# Reshaping a nanobody against a Planctomycetota NAD-binding protein

An oily side chain can be covered by another oily side chain, but a backbone amide gives up its water most readily in exchange for a hydrogen bond. This site, on an NAD-binding protein from Planctomycetota, mixes the two, with glycine-containing loops among apolar and aromatic residues. A binder has to accommodate both at close quarters.

All structures and binding effects here came from computation, with nothing measured.

Target sequence: MGDPERPRPIRDSVRFLGSFVRRPARIGAVMPSSRFLADLLVGDLETLGDGDVVVEYGPGTGPMTRVIADRLPEGAEYLGIEIDDKFVNLLRNRFPRFRFVQGSAADVSEWLERFELGDAKRIISGIPFASLPAEVQTGIADGTKDALAADGEFRTFQYAHAYPLATARRFRSTMDVRFAHFERLGPVYRNVPPAYVLVYRH

Starting nanobody (VHH): EVQLVESGGGLVQAGGSLRLFCAASGFTVSDDILAWLRQAPGKRREWVALILPGDRTFYADSVKDRFTISRDNAKNTVSLQMNSLKPEDTAIYFCARLIMILDFLWGQGTQVTVSS

Structure prediction before any mutation:
């Protein structure tokens, strides 16, 4: 077999993220400053209406999910995509009114279709893209492009210290060829460590 | 498999010093963001020190100028030097790794008790 097998985004993401989550009781948000980054990353959701969809990639223990829950209008829909089943179980207990699936962010359109949801008005990501293999980054970028509504925005982050590094630049280049509009917010100096919020639109 | 194992805790008199160690396996400390957390009796777990790749450091106000976080890339360890200890520094101390945007993974912890 000489064909180079590309790892599926699910398998690569599980290999990377799953090795971290053996004991979910030993994982959590502990920084008082984390609210400032979460606030900026989530942004305003008050203009969303009935049937509008918010997708969250990689909610983890739910620190951004809590901010989304506080801001999401009553008739808007939520879908959280999390690769680790232990986080999914924790999230379902913490946010019983929200929908969570175990899966890859690269398959976001398939999940939206399965739940009969439209394209996402917001996609908000806690995934540390700079740490992922390039193929996984590309798969998620393609999935995000396909799933994002014409007037929607994709919001993610990069830490300020890592921003000039090759892996972070590769992610931004991958996004720049897929989205016509880009805005960088921050850095959020009140967060430790400081981070930028990156906003992409068609 | 990622593991963080803390050691070096113990009983020390107020004004004394103690050095904590964290042995890391399953990842390379030089490439990651590492921290020390602590949890005092009856209190929530709190952050005390953090170190970036490239060795820039951050400290909580309550420990600034008394505690020093450092790493030894050759031994794959992280350390916390604690000077001028106070009874309010009494806590279980945890070595931690930032694994997502806002989530830390921590070890089992090591007890530090500062007697007056």
């Amino acid at each position: 077999m000489g064909d180079p097998e590309r790892p599926r985004p699910i398998r690569d993401s599980v290999r990377f993220l799953g090795s971290f989550v053996r004991r979910p009781a030993r994982i959590g948000a502990v920084m008082p400053s984390s609210r400032f980054l979460a606030d900026l990353l989530v942004g305003d959701l008050e203009t969303l209406g009935d049937g509008d969809v918010v997708v969250e990639y990689g909610p983890g223990t739910g620190p951004m999910t809590r901010v989304i829950a506080d801001r999401l209008p009553e008739g808007a829909e939520y879908l959280g995509i999390e690769i680790d089943d232990k986080f999914v179980n924790l999230l379902r207990n913490r946010f019983p009114r929200f929908r969570f699936v175990q899966g890859s962010a690269a398959d976001v359109s398939e999940w939206l279709e399965r739940f009969e949801l439209g394209d996402a008005k917001r996609i908000i990501s806690g995934i540390p893209f700079a740490s992922l293999p390039a193929e996984v980054q590309t798969g998620i970028a393609d999935g995000t492009k396909d799933a994002l509504a014409a007037d929607g925005e994709f919001r993610t982050f990069q830490y300020a210290h890592a921003y000039p590094l090759a892996t972070a630049r590769r992610f931004r280049s991958t996004m720049d060829v897929r989205f016509a509009h880009f805005e960088r917010l921050g850095p959020v100096y009140r967060n430790v460590p400081p981070a930028y919020v990156l906003v992409y639109r068609h | 498999e990622v593991q963080l194992v803390e050691s070096g805790g113990g009983l020390v008199q107020a004004g004394g010093s103690l050095r904590l160690f964290c042995a890391a396996s399953g990842f390379t400390v030089s490439d990651d963001i590492l921290a020390w957390l602590r949890q005092a009796p009856g209190k929530r777990r709190e952050w005390v020190a953090l170190i970036l790749p490239g060795d820039r450091t951050f400290y909580a106000d309550s420990v600034k100028d008394r505690f020093t976080i450092s790493r030894d890339n050759a031994k794959n360890t992280v350390s916390l030097q604690m000077n001028s200890l106070k009874p309010e520094d009494t806590a279980i101390y945890f070595c931690a790794r930032l694994i997502m945007i806002l989530d830390f993974l921590w070890g089992q912890g090591t007890q530090v008790t500062v007697s007056s």

Numbering runs sequentially along each chain rather than by an antibody scheme. At the start, the binder's CDR3 lay along target R26 to M31 and reached G60, G126 and F157, while its CDR2 met target H161 and V192 to P194. Every round made swaps in the binder and was compared with the parent, the best design up to then.

## Round 1: I33N and L98T

Our calculations indicated that I33N with L98T disfavored complex formation. In the binder, I33 of CDR1 had rested on target Y159 and H161, and L98 of CDR3 on Y159. Asparagine only grazed that tyrosine and threonine found no lasting partner, suggesting that the ring prefers apolar cover. The parent stayed.

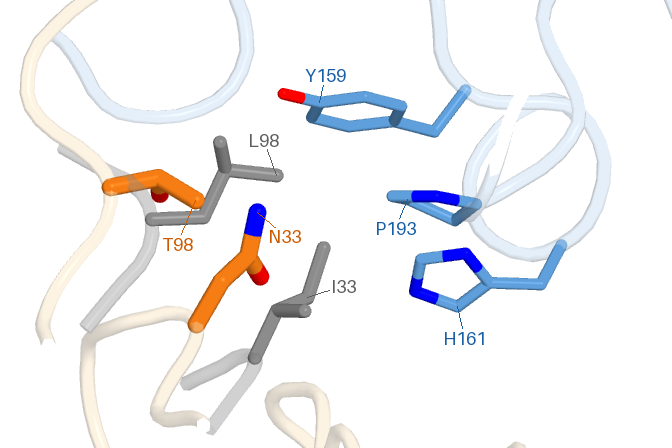
I33N and L98T near target Y159, H161 and P193, with old side chains gray, new ones orange and target residues blue, as in every close-up. Each close-up shows one of several predicted models, with close polar atoms joined by dashes; the text counts only contacts that most of the models share.

## Round 2: P53G and L102M

P53G with L102M probably made no real difference to binding. Glycine gave up the CDR2 proline's faint touch on target H161. In CDR3, methionine kept leucine's contacts with target S34 and P63 and added L37, A38 and M64. The wider reach brought no net benefit, and neither swap was kept.

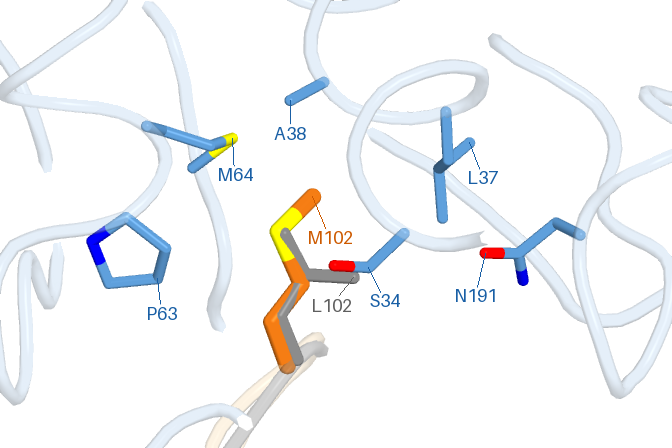
L102M among target S34, L37, A38, P63 and M64.

## Round 3: L50F and L105Y

Following L50F and L105Y, the nanobody was predicted to bind far more weakly. The CDR2 phenylalanine added target P193 to V192, and the CDR3 tyrosine met target R26 and I27 as leucine had. However, binder W47 and F104 both lost target M31, so the larger rings may have disturbed neighboring packing. Both were dropped.

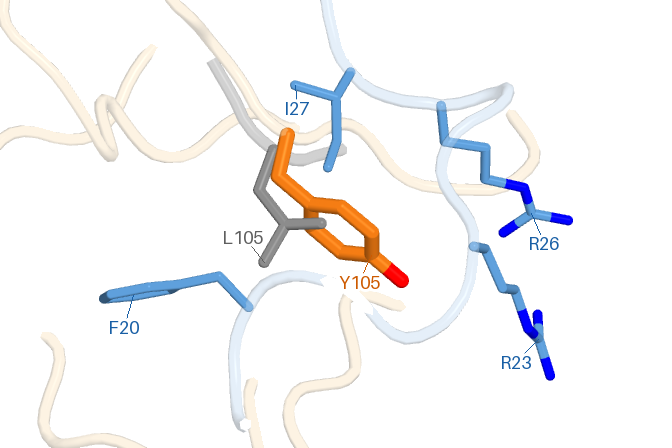
L105Y beside target F20, R23, R26 and I27.

## Round 4: I33S, I101F and D103G

The computed annotation for I33S, I101F and D103G was strongly affinity-reducing, and the set was discarded. No reliable pose emerged, so only the old contacts can be read. Binder I33 had covered target Y159, I101 had nestled among target L37, M64, G126 and F157, and D103 had hydrogen-bonded to target A29 and T61. Shrinking two side chains while enlarging a tightly surrounded one may have been too disruptive.

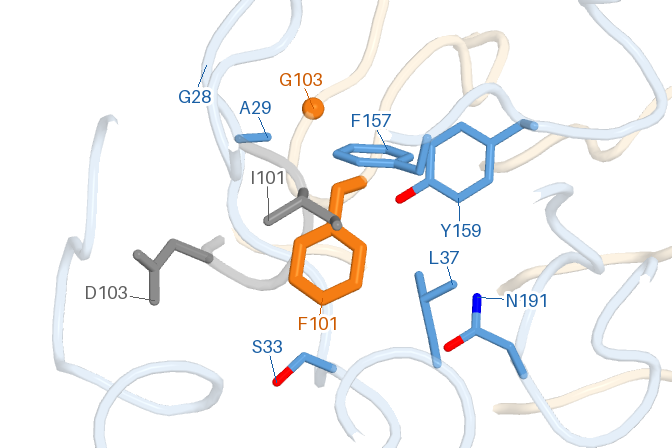
I101F and D103G with target G28, A29, L37, F157 and Y159.

## Round 5: P53I, R97I and I99E

Introduced together, P53I, R97I and I99E gave a severely compromised predicted affinity. The new isoleucines merely brushed the target, position 53 at H161 and position 97 at R15. Binder I99 had lain against target F20 and I27, whereas glutamate kept only F20. A charge on that oily patch is one plausible cost. The parent was retained.

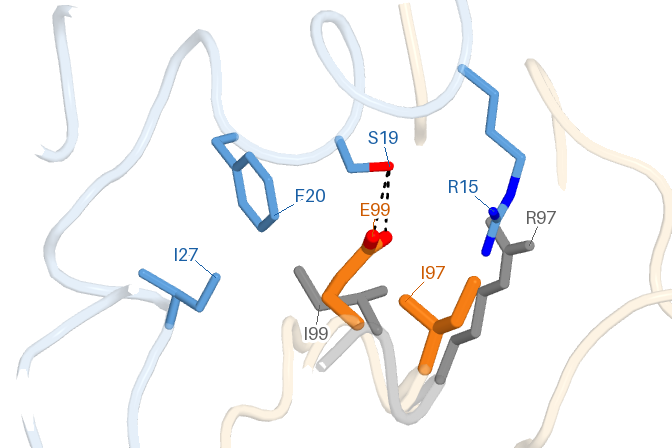
I99E and R97I near target R15, S19, F20 and I27.

## Round 6: R56F, L98M and D103L

For R56F, L98M and D103L, the modelled verdict was a gain, and this design became the parent. In CDR2, phenylalanine reached target H161 where arginine had held no stable contact. Binder M98 stayed on target Y159.

At binder position 103, leucine gave up aspartate's hydrogen bonds to target A29 and T61 and settled against I27, G28, A29, G60 and P63. Those bonds may not have repaid the cost of stripping water from a carboxylate, though the credit belongs to the trio as a whole.

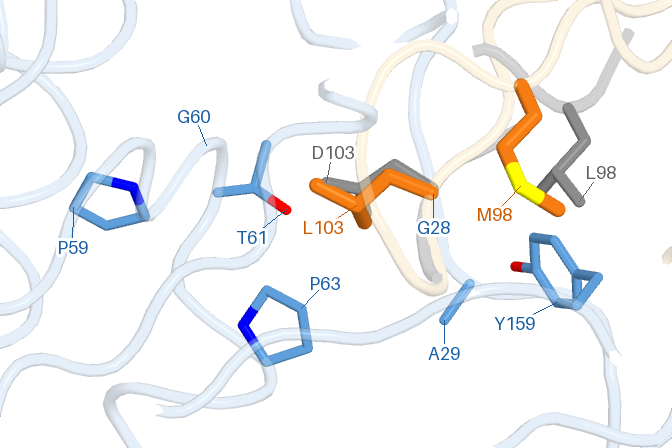
D103L and L98M with target G28, A29, G60, T61, P63 and Y159.

## Round 7: L52R, F56D and R97Y

Calculations indicated that L52R, F56D and R97Y heavily disfavored the complex. The variant had no trustworthy pose and was set aside. Binder L52 had covered target P193 and F56 had covered H161, while R97 only skimmed target F16. Replacing two apolar CDR2 contacts with charges could account for the result, as could losing the arginine.

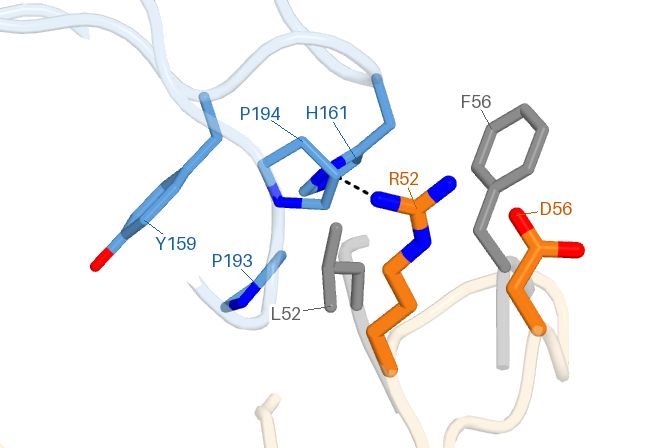
L52R and F56D near target Y159, H161, P193 and P194.

## Round 8: L50F, L103I and L105Y

L50F, L103I and L105Y probably impaired binding severely, leaving the parent in place. Binder F50 had the same partners as leucine, and Y105 added target F20. Isoleucine at 103, which branches nearer the backbone, kept target G60 and P63 but lost I27, G28 and A29. Since the aromatic pair had already fared badly, isoleucine cannot take the blame alone.

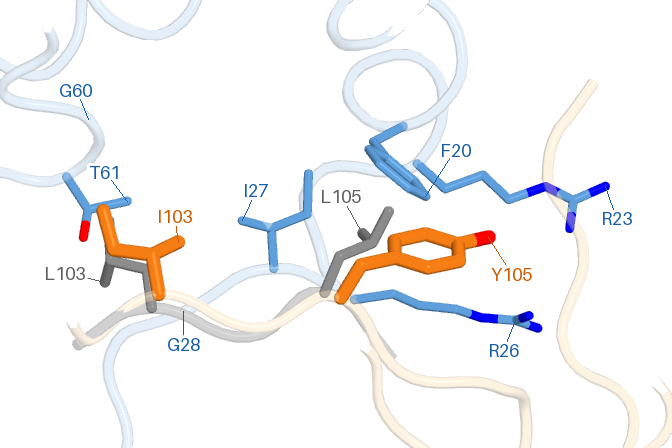
L103I and L105Y with target F20, R26, I27, G28, G60 and T61.

## Round 9: F58H and I99M

After F58H and I99M, binding was expected to be much weaker. The binder's CDR2 F58 had spanned target H161, V192, P193 and P194, but the smaller, more polar histidine held only V192 and P194. Binder M99 added target F20 to I27, which apparently could not compensate. Neither swap went forward.

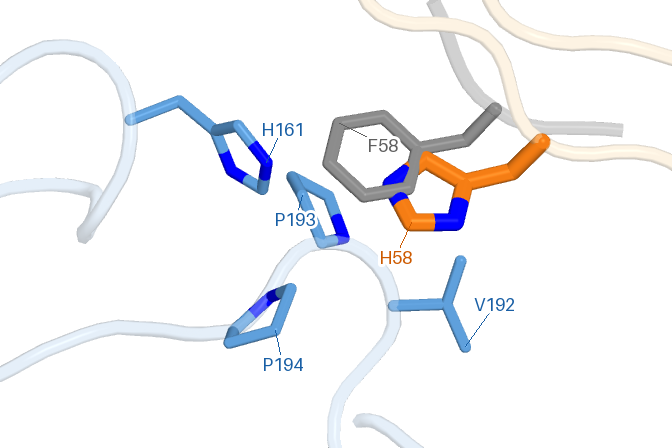
F58H against target H161, V192, P193 and P194.

## Round 10: I101V and L102D

I101V with L102D was annotated as affinity-enhancing in the model, and the pair entered the parent. Valine let go of target L37 and M64 but kept G126 and F157, including the backbone hydrogen bond to G126. Aspartate sat against target M31 and S34, where leucine had met S34 and P63. A serine hydroxyl and loop backbone are plausible partners for a carboxylate, although the two swaps were not separated.

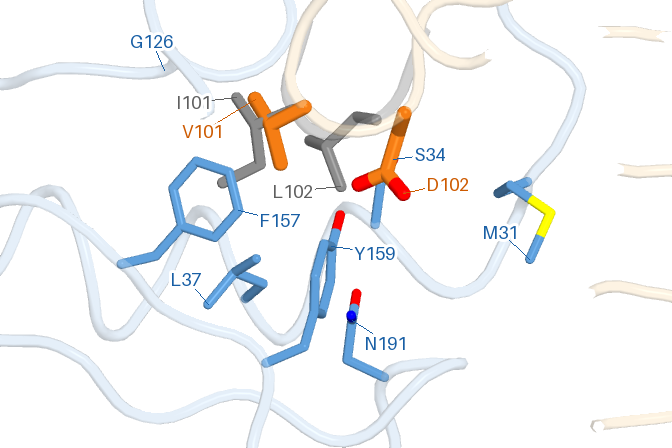
L102D and I101V with target M31, S34, L37, G126 and F157.

## Round 11: L50S and F104W

With L50S and F104W introduced, predicted affinity was compromised. Serine lost the CDR2 leucine's hold on target P193. In CDR3, tryptophan reproduced phenylalanine's contacts with target V30 and M31 and its backbone bond to G28. The visible loss was thus at position 50, though the bulkier ring may also have cost something. The parent stood.

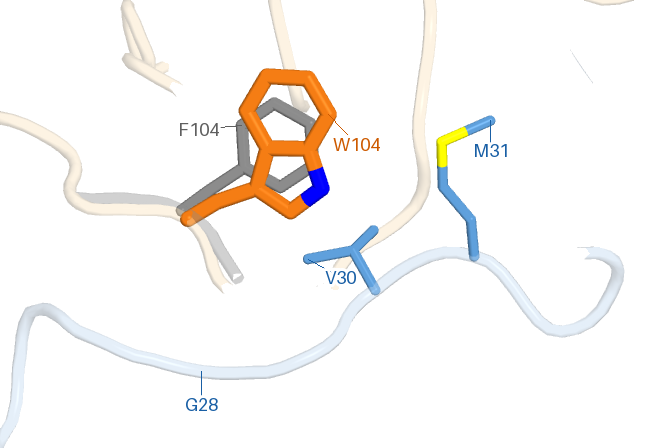
F104W beside target G28, V30 and M31.

## Round 12: F104L and L105N

The predicted verdict on F104L with L105N was a loss. The binder adopted a different pose, in which its L104 touched target F87 instead of G28, V30 and M31. Its N105 made no lasting contact, where leucine had covered target F20, R26 and I27. These neighbors probably help hold CDR3 in register, and the originals were kept.

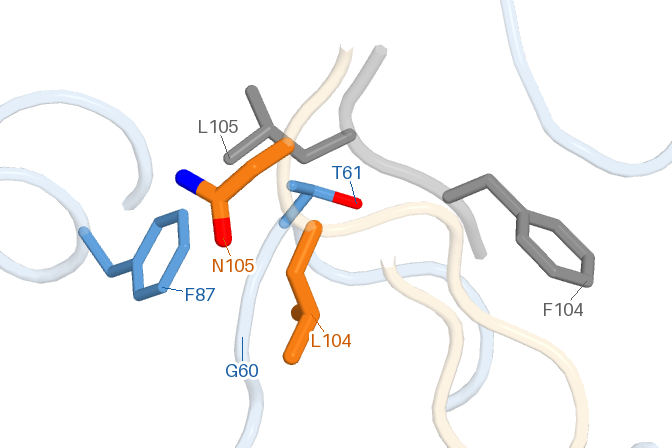
F104L and L105N near target G60, T61 and F87, with the old binder laid onto the new pose.

## Round 13: R97P and L103M

Our calculations had R97P and L103M strongly disfavoring complex formation, and both were rejected. No dependable pose was found. Binder L103 had fitted against target I27, G28 and F87, while R97 hardly reached target F16. Proline removes a backbone NH and might distort the base of CDR3, but that remains conjecture.

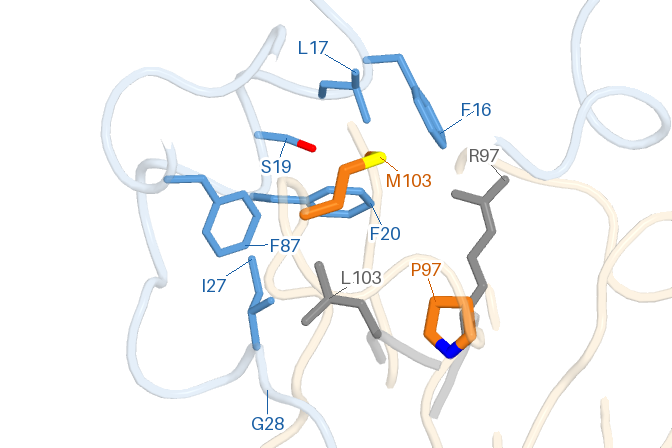
L103M and R97P near target F16, F20, I27, G28 and F87, with the variant laid onto the earlier design's pose.

## Round 14: F56L, R97F and F104M

F56L, R97F and F104M probably weakened binding greatly, so the parent remained. Binder L56 and M104 kept their predecessors' target partners, and F97 gained target F20, so the contacts explain little. Every variant lacking binder R97 had done badly, always alongside other swaps, hinting that the arginine might support the nanobody's own loop.

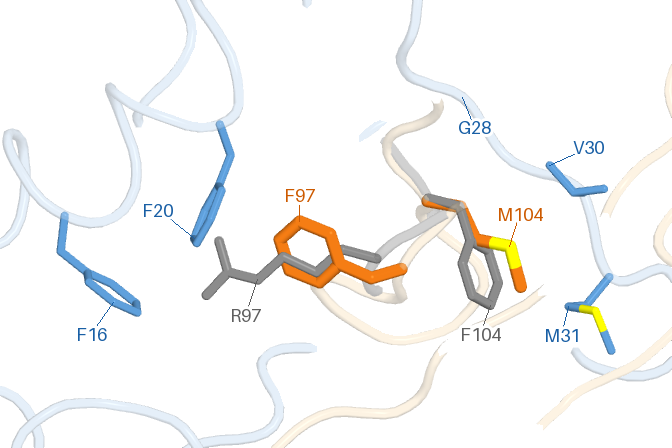
F104M and R97F with target F16, F20, G28, V30 and M31.

## Round 15: F58P and I99V

Following F58P and I99V, the modelled nanobody bound more weakly. Valine kept binder position 99 on target F20 and I27. Proline at 58 retained only target V192, losing H161, P193 and P194. As with histidine, the likely problem was reduced cover of this patch. Both swaps were abandoned.

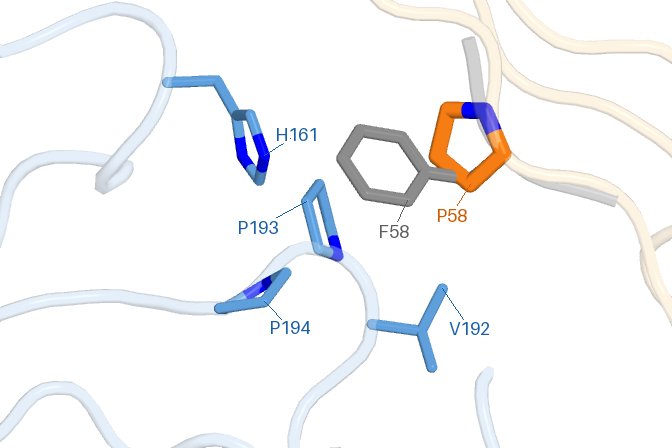
F58P near target H161, V192, P193 and P194.

## Round 16: L52S and D102L

L52S with D102L came out as sharply affinity-reducing in the calculations, and the parent was unchanged. Serine traded the CDR2 leucine's contacts with target Y159 and P193 for a hydrogen bond to H161. Leucine at 102 returned from target M31 to P63, keeping S34, while binder L103 lost target I27 and F87. The result fits a preference for aspartate at 102, apolar cover at 52, or both.

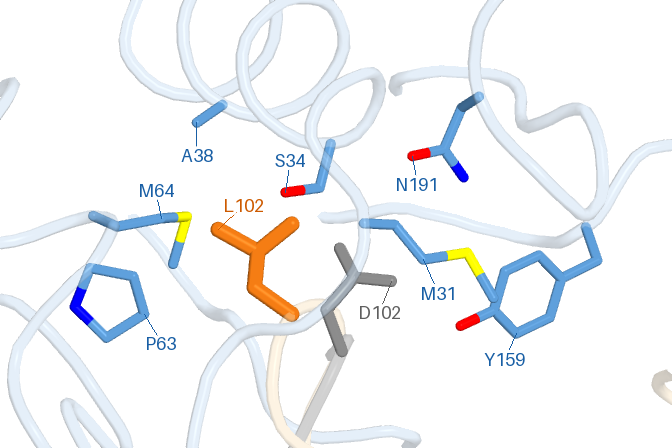
D102L among target M31, S34, A38, P63 and M64.

## Round 17: I33V and M100I

Together, I33V and M100I gave an improved predicted affinity, and both were kept. Unlike asparagine earlier, valine at 33 stayed firmly on target Y159. In CDR3, isoleucine kept methionine's contact with target I127 and exchanged G58 for P59. Nearby, binder L50 gained target M31 and binder M98 gained target P128. Compact, branched side chains may have let the surfaces settle together.

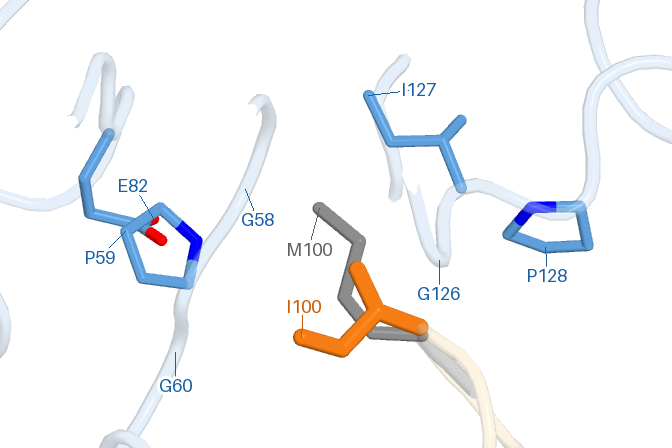
M100I among target G58, P59, G60, I127 and P128.

## The resulting design

The round 17 design was the best overall, carrying I33V, R56F, L98M, M100I, I101V, L102D and D103L. It was predicted to bind far better than the start, with a confidently modelled interface.

Final sequence: EVQLVESGGGLVQAGGSLRLFCAASGFTVSDDVLAWLRQAPGKRREWVALILPGDFTFYADSVKDRFTISRDNAKNTVSLQMNSLKPEDTAIYFCARMIIVDLFLWGQGTQVTVSS

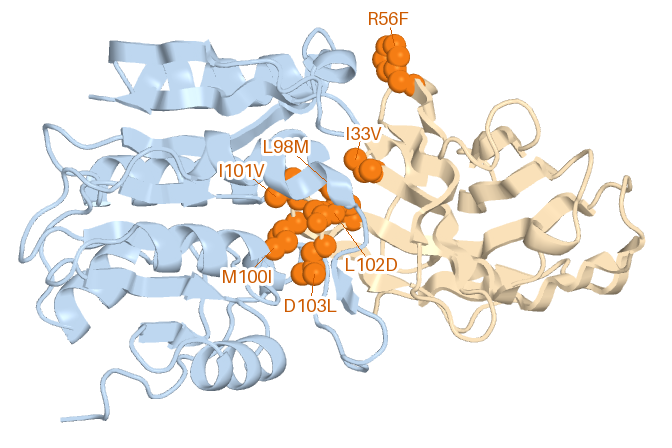
The whole final complex, with the target pale blue, the binder pale orange and side chains that differ from the start as orange spheres.

## What this target wants

The predictions favor a mostly apolar CDR3 secured through its backbone, with binder V101, F104 and framework W106 hydrogen-bonded to target G126, G28 and R26, respectively. Around these anchors they favor isoleucine at 99 and 100, and leucine at 103 and 105 against the target's I27 loop. The polar exception is binder D102, which in the final model hydrogen-bonded to target S34 and the backbone of M31.

On the patch formed by target Y159, H161 and V192 to P194, they favor aliphatic cover from binder V33, L50, L52 and M98, with phenylalanines at 56 and 58.

They argue against polar replacements on that patch, aromatics at binder 50 and 105 together, and replacing binder R97 or F104. Because swaps always came in groups, these preferences are firmer for combinations than for any single residue.